# A nanobody interface with a Trm112 family protein

The starting design is a 113-residue nanobody (VHH) set against a Trm112 family protein from Pirellulaceae.

Target sequence: MIDEKLLKWVRCPITGQNLHPADDSLLTALNEKISAGDLRDRSDQLVGESLQGGLVSENAEYLYPVRGGIPSLVADAAIELGD

Starting design: DVQLQASGGGSVQAGGSLRLSCVASQNIFSLYLMGWYRQVPGSQRERVALILGGYKRLAGSVEGRFTISRDNAKNSIYLQMNNLKPEDSAVYYCRARSRRTYWGQGTQVTVSS

Structure prediction before any mutation:
């Protein structure tokens, strides 16, 4: 689980927007896609490991995986939600 | 390959309701990132609603007035629009995304004061 105080210091690497923790319904939906082998990141690589958390941009355009409390804050690791 | 057909637009007076439907061809599952967008001439399309599995999100300007839903048996998503305002007038588009993005044809919503 990421410390909310650290969220003040991180921004979406694509849009510059603030990031917020993903809620459980979004994580559940994305993990269903992962289980079905149907989720890819921006580098077109299959996301094979379930998400323990995620950081979502303000407009819900991108989600960044969080695993072991460590976010993958790079453009290539983003999961596109709305673009 | 997914084809989307949106319907349900029309003219209503302010305070009225409309229900938009978007029917997909085959292979729409709960795993597609589905949504409704709208566009006023001269502006960019803006997202009105998003649905992915059990996750739903409405734009702040329509929250409390619009509801998005899905019927997987009918390969359809819906946008229930209540308490419509003149500023809701726009062409509404449905969208589906997996690896590719698919857009439906727009359906016009016109709300008169």

All structures and binding effects described here are predicted by computation, not measured. Numbering runs sequentially along each chain and follows no antibody scheme. Target residues are always identified as such; all others belong to the binder.

CDR1 and CDR2 lie along a target helix: L31 meets target E32 and K33, L52 rests against target A29, L30 and K33, and Y55 covers target D23, S25 and L26. R47 and R57 hydrogen-bond to the backbone of the target's E58–A60 loop. L33, R95 and R97 reach the target's tail, E80–D83, while R99 sits near the similarly charged target R40.

Each variant is made from, and compared with, the best design so far, called the parent sequence.

## The target's helix and tail

The first variant combines L33D in CDR1 with R95Q in CDR3. L33 lies against target L81, and R95 hydrogen-bonds to the backbone of target G82. The pair comes out ahead in the prediction and is carried forward. D33 forms a salt bridge with target K33, while Q95 only grazes target D83. Y37, L50 and R97 gain contacts along the target's tail, and L31 loses its packing against target K33. The new charge pair and a closer fit to the tail probably help, though neither edit is tested alone.

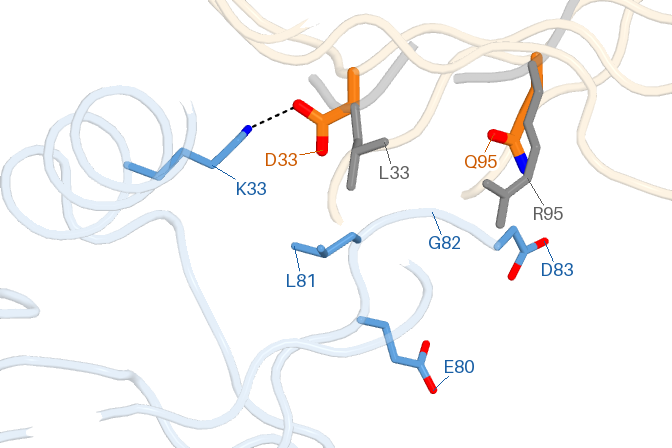
L33D and R95Q near target K33 and E80–D83, with old side chains in gray, new ones in orange and target residues in blue. Only one of the repeated predictions is pictured each time, with dashes for its possible hydrogen bonds; the text counts only contacts that most of the models share.

Y55W enlarges the CDR2 ring that covers target D23, S25 and L26. This variant comes out ahead and becomes the parent sequence. W55 keeps those contacts and adds target A60, and Y37 settles against target D83. The larger ring likely helps by spanning the start of the helix and the neighbouring loop.

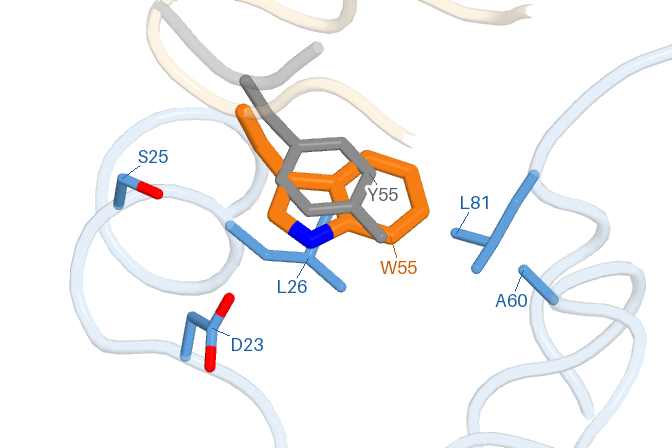
Y55W beside target D23, S25, L26 and A60.

## CDR2 and its surroundings

G53Y and R57I both alter CDR2, where G53 brushes target A29 and R57 contacts target A60 and the backbone of target E58. The prediction puts the variant far behind, and it is dropped. The binder can no longer be placed reliably, so there are no new contacts to read. A tyrosine may crowd the helix, or branched isoleucine may suit the loop poorly.

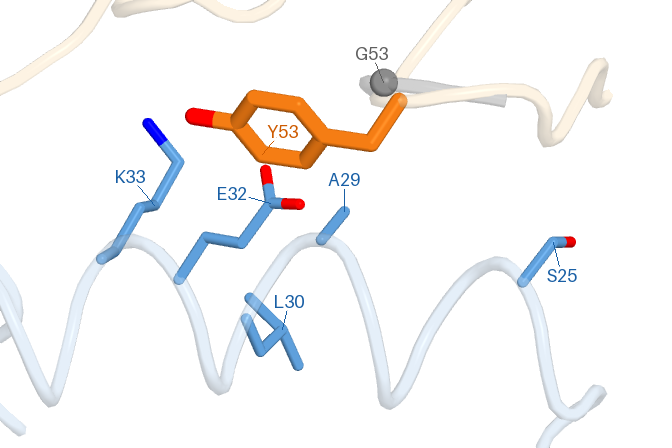
G53Y laid onto the parent's pose, near target S25, A29 and K33.

W55K replaces the ring between the helix and loop, while R97A removes a side chain that salt-bridges target E80 and lies against target G82. Together they come out far behind and are not kept. No dependable arrangement of the complex emerges. Losing the aromatic surface, the hold on the tail, or both could account for this.

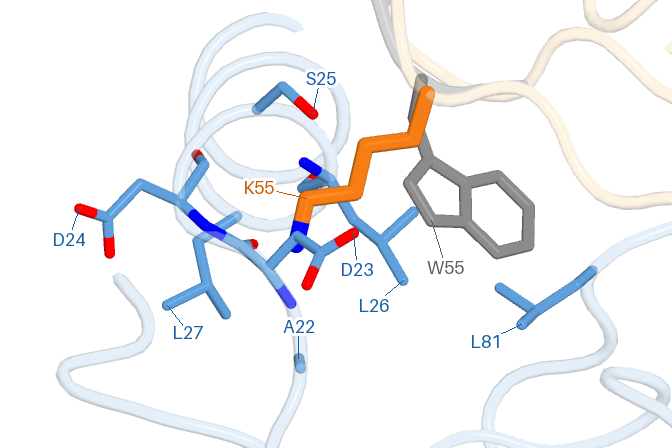
W55K superimposed on the parent's pose, with target A22–L27 and L81.

G54D changes a glycine that skims target S25, and R57H changes the arginine at target E58 and A60. The variant comes out ahead in the prediction, so both edits enter the parent sequence. D54 still only skims target S25, and H57 stays against target A60 without the hydrogen bond to target E58. These contacts do not explain the gain, but they suggest that the bond is dispensable.

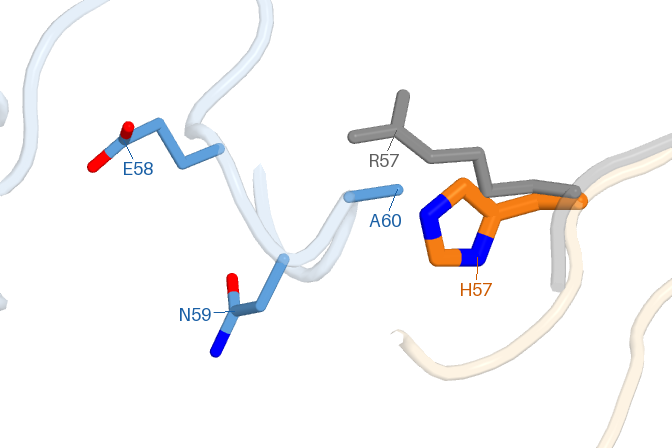
R57H beside target E58, N59 and A60.

L31S alters a CDR1 residue now in only light contact with target K33, and W55L replaces the ring over target D23, S25, L26 and A60. This pair falls far behind and is discarded. Its position on the target is uncertain. Since L31 contributes little contact, the smaller surface at position 55 is the likelier cause.

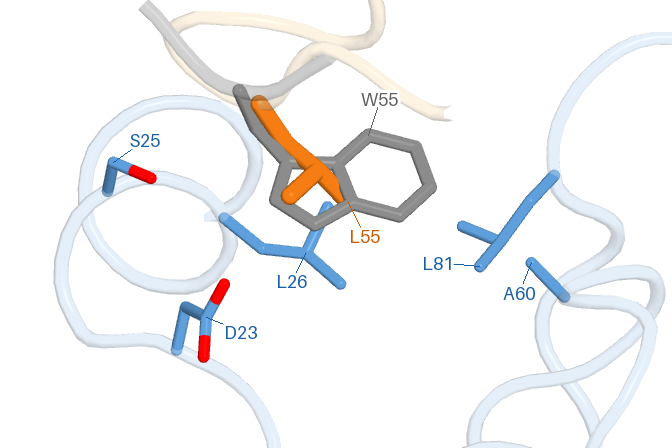
W55L laid onto the parent's pose, near target D23, S25, L26 and A60.

G53D and R97E introduce two acids. G53 lies just within reach of target A29, and R97 now hydrogen-bonds to the backbone of target E80 and G82. In the prediction the variant comes out far behind, leaving the parent sequence unchanged. It has no reliable placement. Glutamate cannot donate arginine's side-chain hydrogen bonds and may be repelled by the acidic tail, although D53 could also contribute.

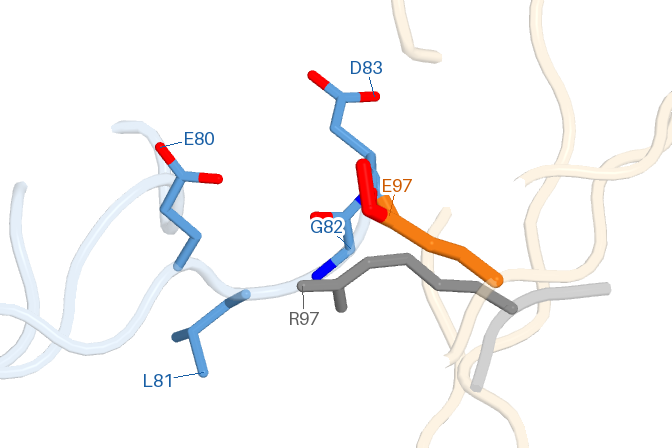
R97E with target E80, L81, G82 and D83.

G53A adds a methyl group where the binder grazes target A29, and T101S removes one where CDR3 grazes target D83. The result is about level with the parent sequence, which stays in place. Both contacts remain slight, and R99 gains a salt bridge with target D44 that brings no evident net benefit. Small changes seem tolerable at both edited positions.

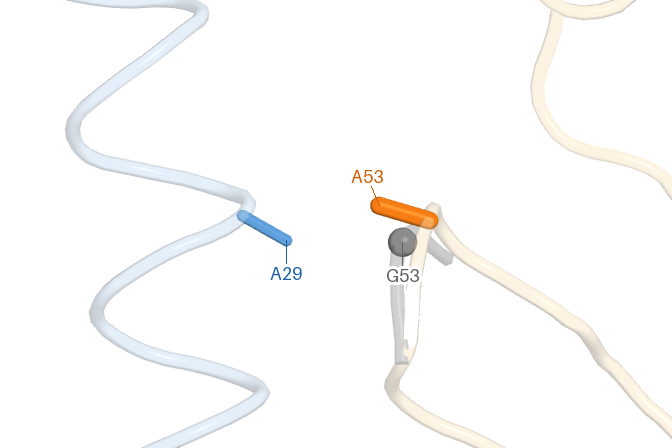
G53A next to target A29.

W55E puts an acid in place of the ring over target D23, S25, L26 and A60, and R99H changes a CDR3 residue with no stable partner. The variant ends up far behind and is set aside. The prediction finds no convincing way to seat it. Glutamate would give up the broad ring and bring negative charge near target D23, a plausible cost that cannot be separated from that of R99H.

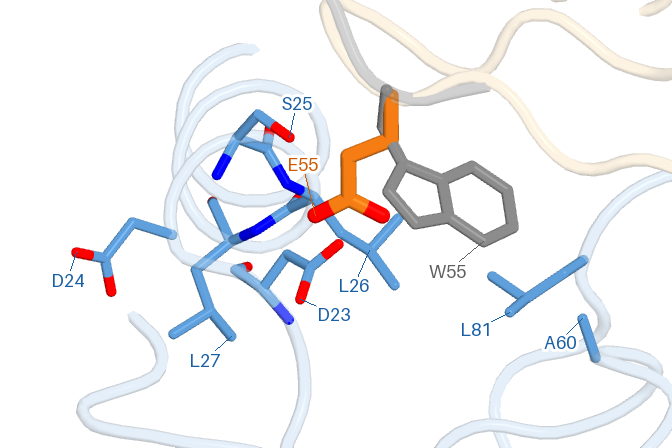
W55E overlaid on the parent's pose, with target D23–L27 and A60.

L52M and W55M place two methionines in CDR2. L52 by now makes only glancing contact with target L26, A29 and L81, while W55 spans the helix and loop. The prediction leaves this pair far behind, and neither edit is kept. The geometry of the complex is unresolved. Flexible methionines may lack the shape this surface needs, despite being hydrophobic.

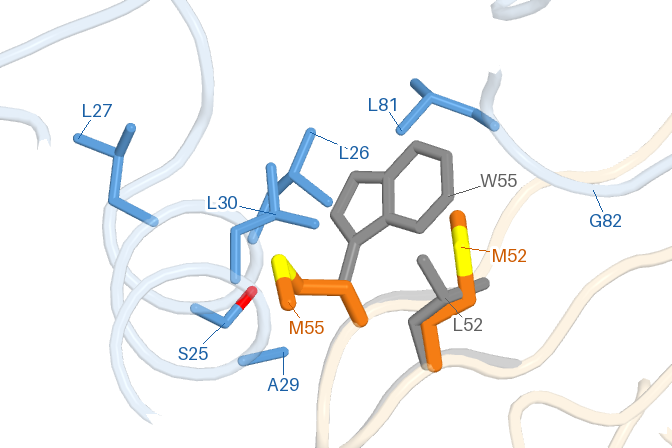
W55M and L52M laid onto the parent's pose, near target S25, L26, A29 and L81.

## Around target K33, A60 and L81

D33N neutralizes the acid paired with target K33, and R99T replaces an arginine that has no lasting target contact. The variant comes out far behind and is dropped. N33 hydrogen-bonds to the backbone of target L81, but the salt bridge is gone, as are the bonds from R47 and R97 to the backbone of target L81 and E80, respectively. The charge at position 33 may help align the wider interface, though R99T may share responsibility.

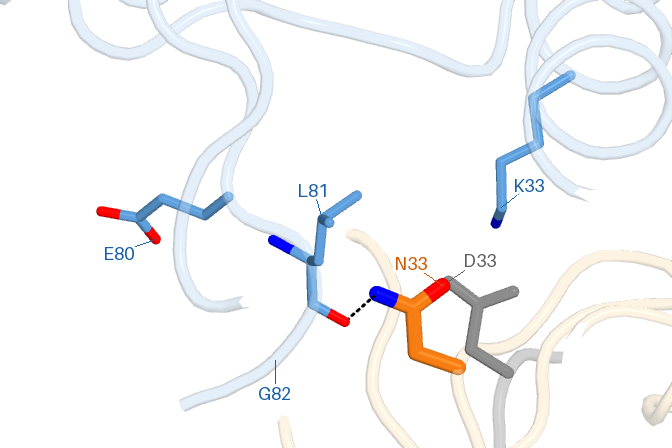
D33N among target K33, E80, L81 and G82.

L52D, on its own, changes the leucine that lightly touches target L26, A29 and L81. It lands far behind in the prediction and is not retained. No trustworthy model of the complex results. The surroundings are largely nonpolar, so the likely penalty is that of drawing a charged group out of water.

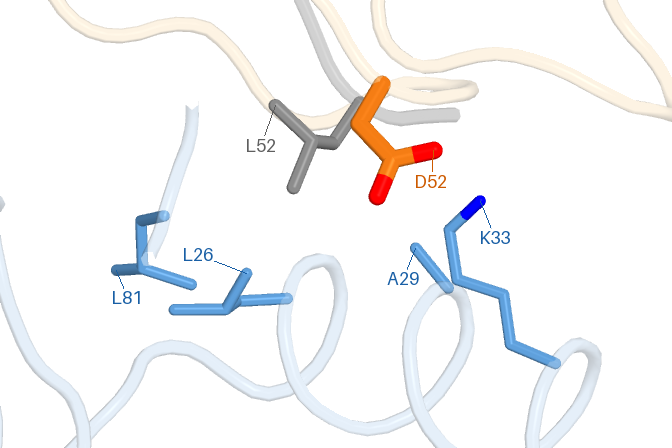
L52D superimposed on the parent's pose, with target L26, A29, K33 and L81.

H57M replaces the ring resting against target A60. The variant comes out behind, so histidine stays. M57 still meets target A60, and T101 gains a hydrogen bond to target D83. The contacts offer no clear explanation, though a polar side chain may suit this largely polar loop better.

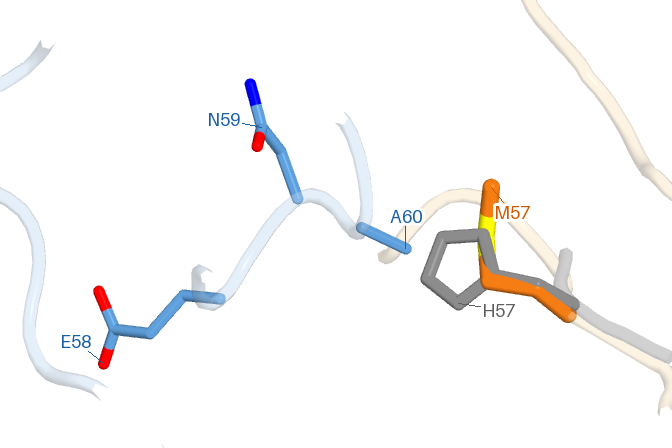
H57M beside target E58, N59 and A60.

L50F enlarges a CDR2 residue lying against target L81 and G82, and R99W changes the arginine without a regular partner. The pair comes out far behind and is discarded. F50 keeps the same neighbours, W99 finds no stable contact, and L52 gains packing against target A29, L30 and K33. These contacts do not account for the loss, and either added ring could be responsible.

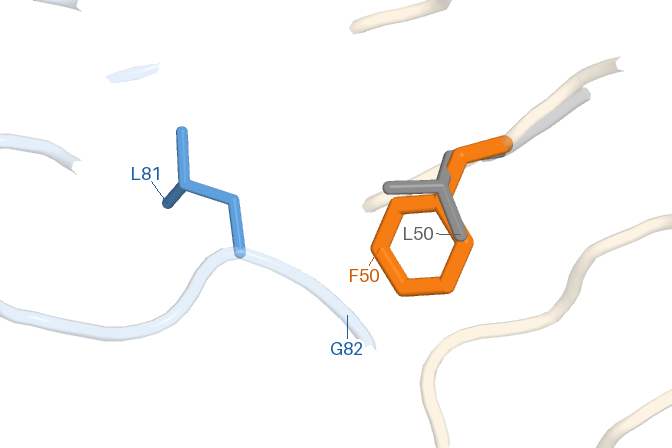
L50F next to target L81 and G82.

D54L is a single edit at the CDR2 position that skims target S25. The prediction places it far behind, and D54 remains. The binder has no well-defined position on the target. Glycine and aspartate both support a complex here, and both suit tight, exposed turns, so leucine may disturb the shape of CDR2.

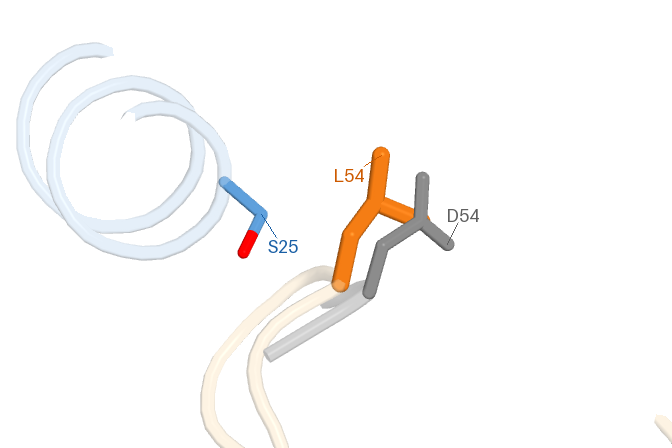
D54L laid onto the parent's pose, near target S25.

## Target L26, L81 and the end of the tail

L52I moves the branch of the side chain that brushes target L26, A29 and L81, and T101R lengthens the one that grazes target D83. The variant comes out ahead in the prediction and becomes the parent sequence. I52 fits against target L26 and L81. R101 lies along target D83, forming a salt bridge with it and a hydrogen bond to its backbone. Closer nonpolar packing and the new charge pair may both contribute.

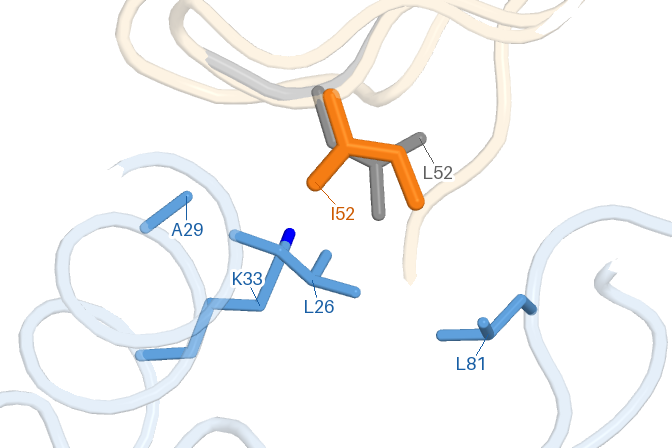
L52I among target L26, A29, K33 and L81.

I52F enlarges the residue against target L26 and L81, while W55R replaces the ring over target D23, S25, L26 and A60. Together they fall far behind, and neither is kept. The complex cannot be modelled with confidence. Phenylalanine may be too bulky, and arginine may be a poor substitute for tryptophan even with target D23 nearby.

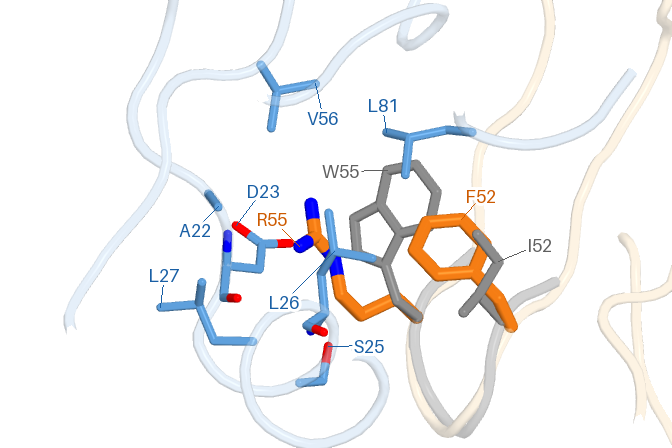
W55R and I52F overlaid on the parent's pose, near target D23, S25, L26 and L81.

D33N is next paired with R101G, changing the residues that salt-bridge target K33 and D83. This variant comes out behind and is set aside. N33 again bonds to the backbone of target L81, and G101 makes no lasting contact. R47, L50 and R97 lose contacts with the tail, while L31 regains a backbone hydrogen bond to target K33. The missing charge pairs are the likely cost, and the repeated loosening at R47 and R97 suggests that D33 helps position them.

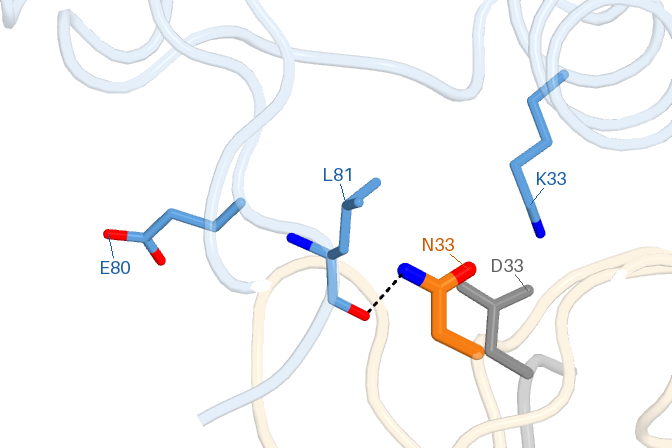
D33N with target K33, E80 and L81.

L50A trims the leucine lying against target L81 and G82. The prediction is essentially a tie, and the parent sequence keeps L50. A50 has no steady contact, but R97 gains packing against target E80 and R101 forms a salt bridge with it. Either the leucine contributes little, or these gains offset its loss.

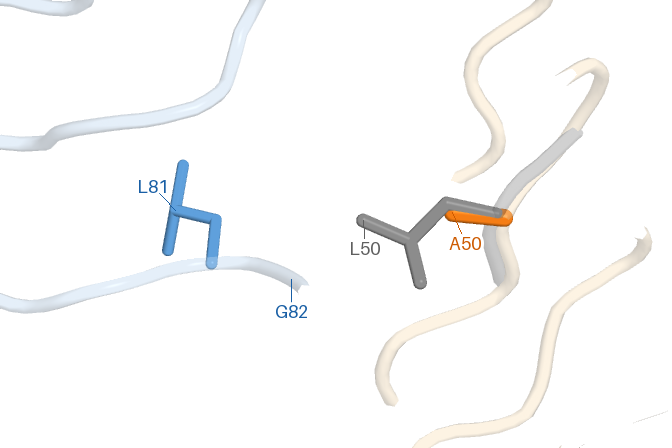
L50A beside target L81 and G82.

## The whole interface

The best design carries L33D, L52I, G54D, Y55W, R57H, R95Q and T101R. It comes out far ahead of the starting design in the prediction, with a confidently modelled interface.

Final design: DVQLQASGGGSVQAGGSLRLSCVASQNIFSLYDMGWYRQVPGSQRERVALIIGDWKHLAGSVEGRFTISRDNAKNSIYLQMNNLKPEDSAVYYCQARSRRRYWGQGTQVTVSS

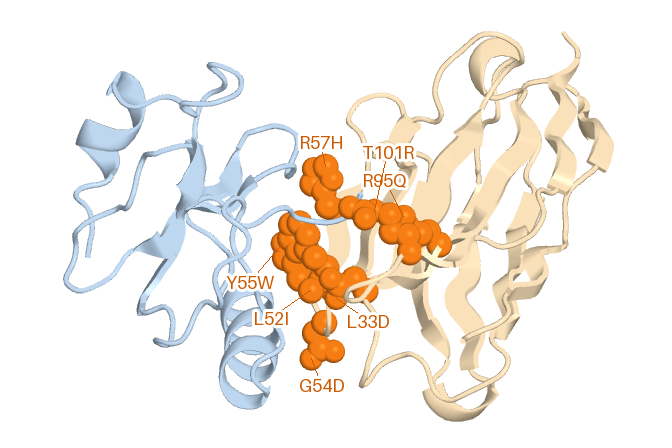
The final complex, with the target in pale blue, the binder in pale orange and side chains that differ from the start as orange spheres.

The predictions favor a binder that covers the target's nonpolar patch and pairs with the charges around it. On the patch, they favor a large aromatic at position 55, reaching target L26 and A60, and a branched hydrophobic residue at 52, against target L26 and L81. Tryptophan improves on tyrosine at 55 as a single edit, and every nonaromatic replacement falls far behind, although always alongside another edit.

Around the patch, the favored design has an acid at 33 for target K33 and arginines at 97 and 101 for the acidic tail, with framework Y37 and R47 bonding to the target's backbone. The evidence for these charges comes from paired edits. Histidine is preferred to methionine at 57, beside target A60, while position 50 accepts leucine or alanine.

The clearest things to avoid for predicted binding are aspartate at 52 and leucine at 54. Paired edits also counsel against bulk or negative charge at 53, removing or reversing the charge at 97, and neutralizing D33. Every variant that replaces R99 falls far behind as well, so a residue with little visible contact should not be assumed free to change.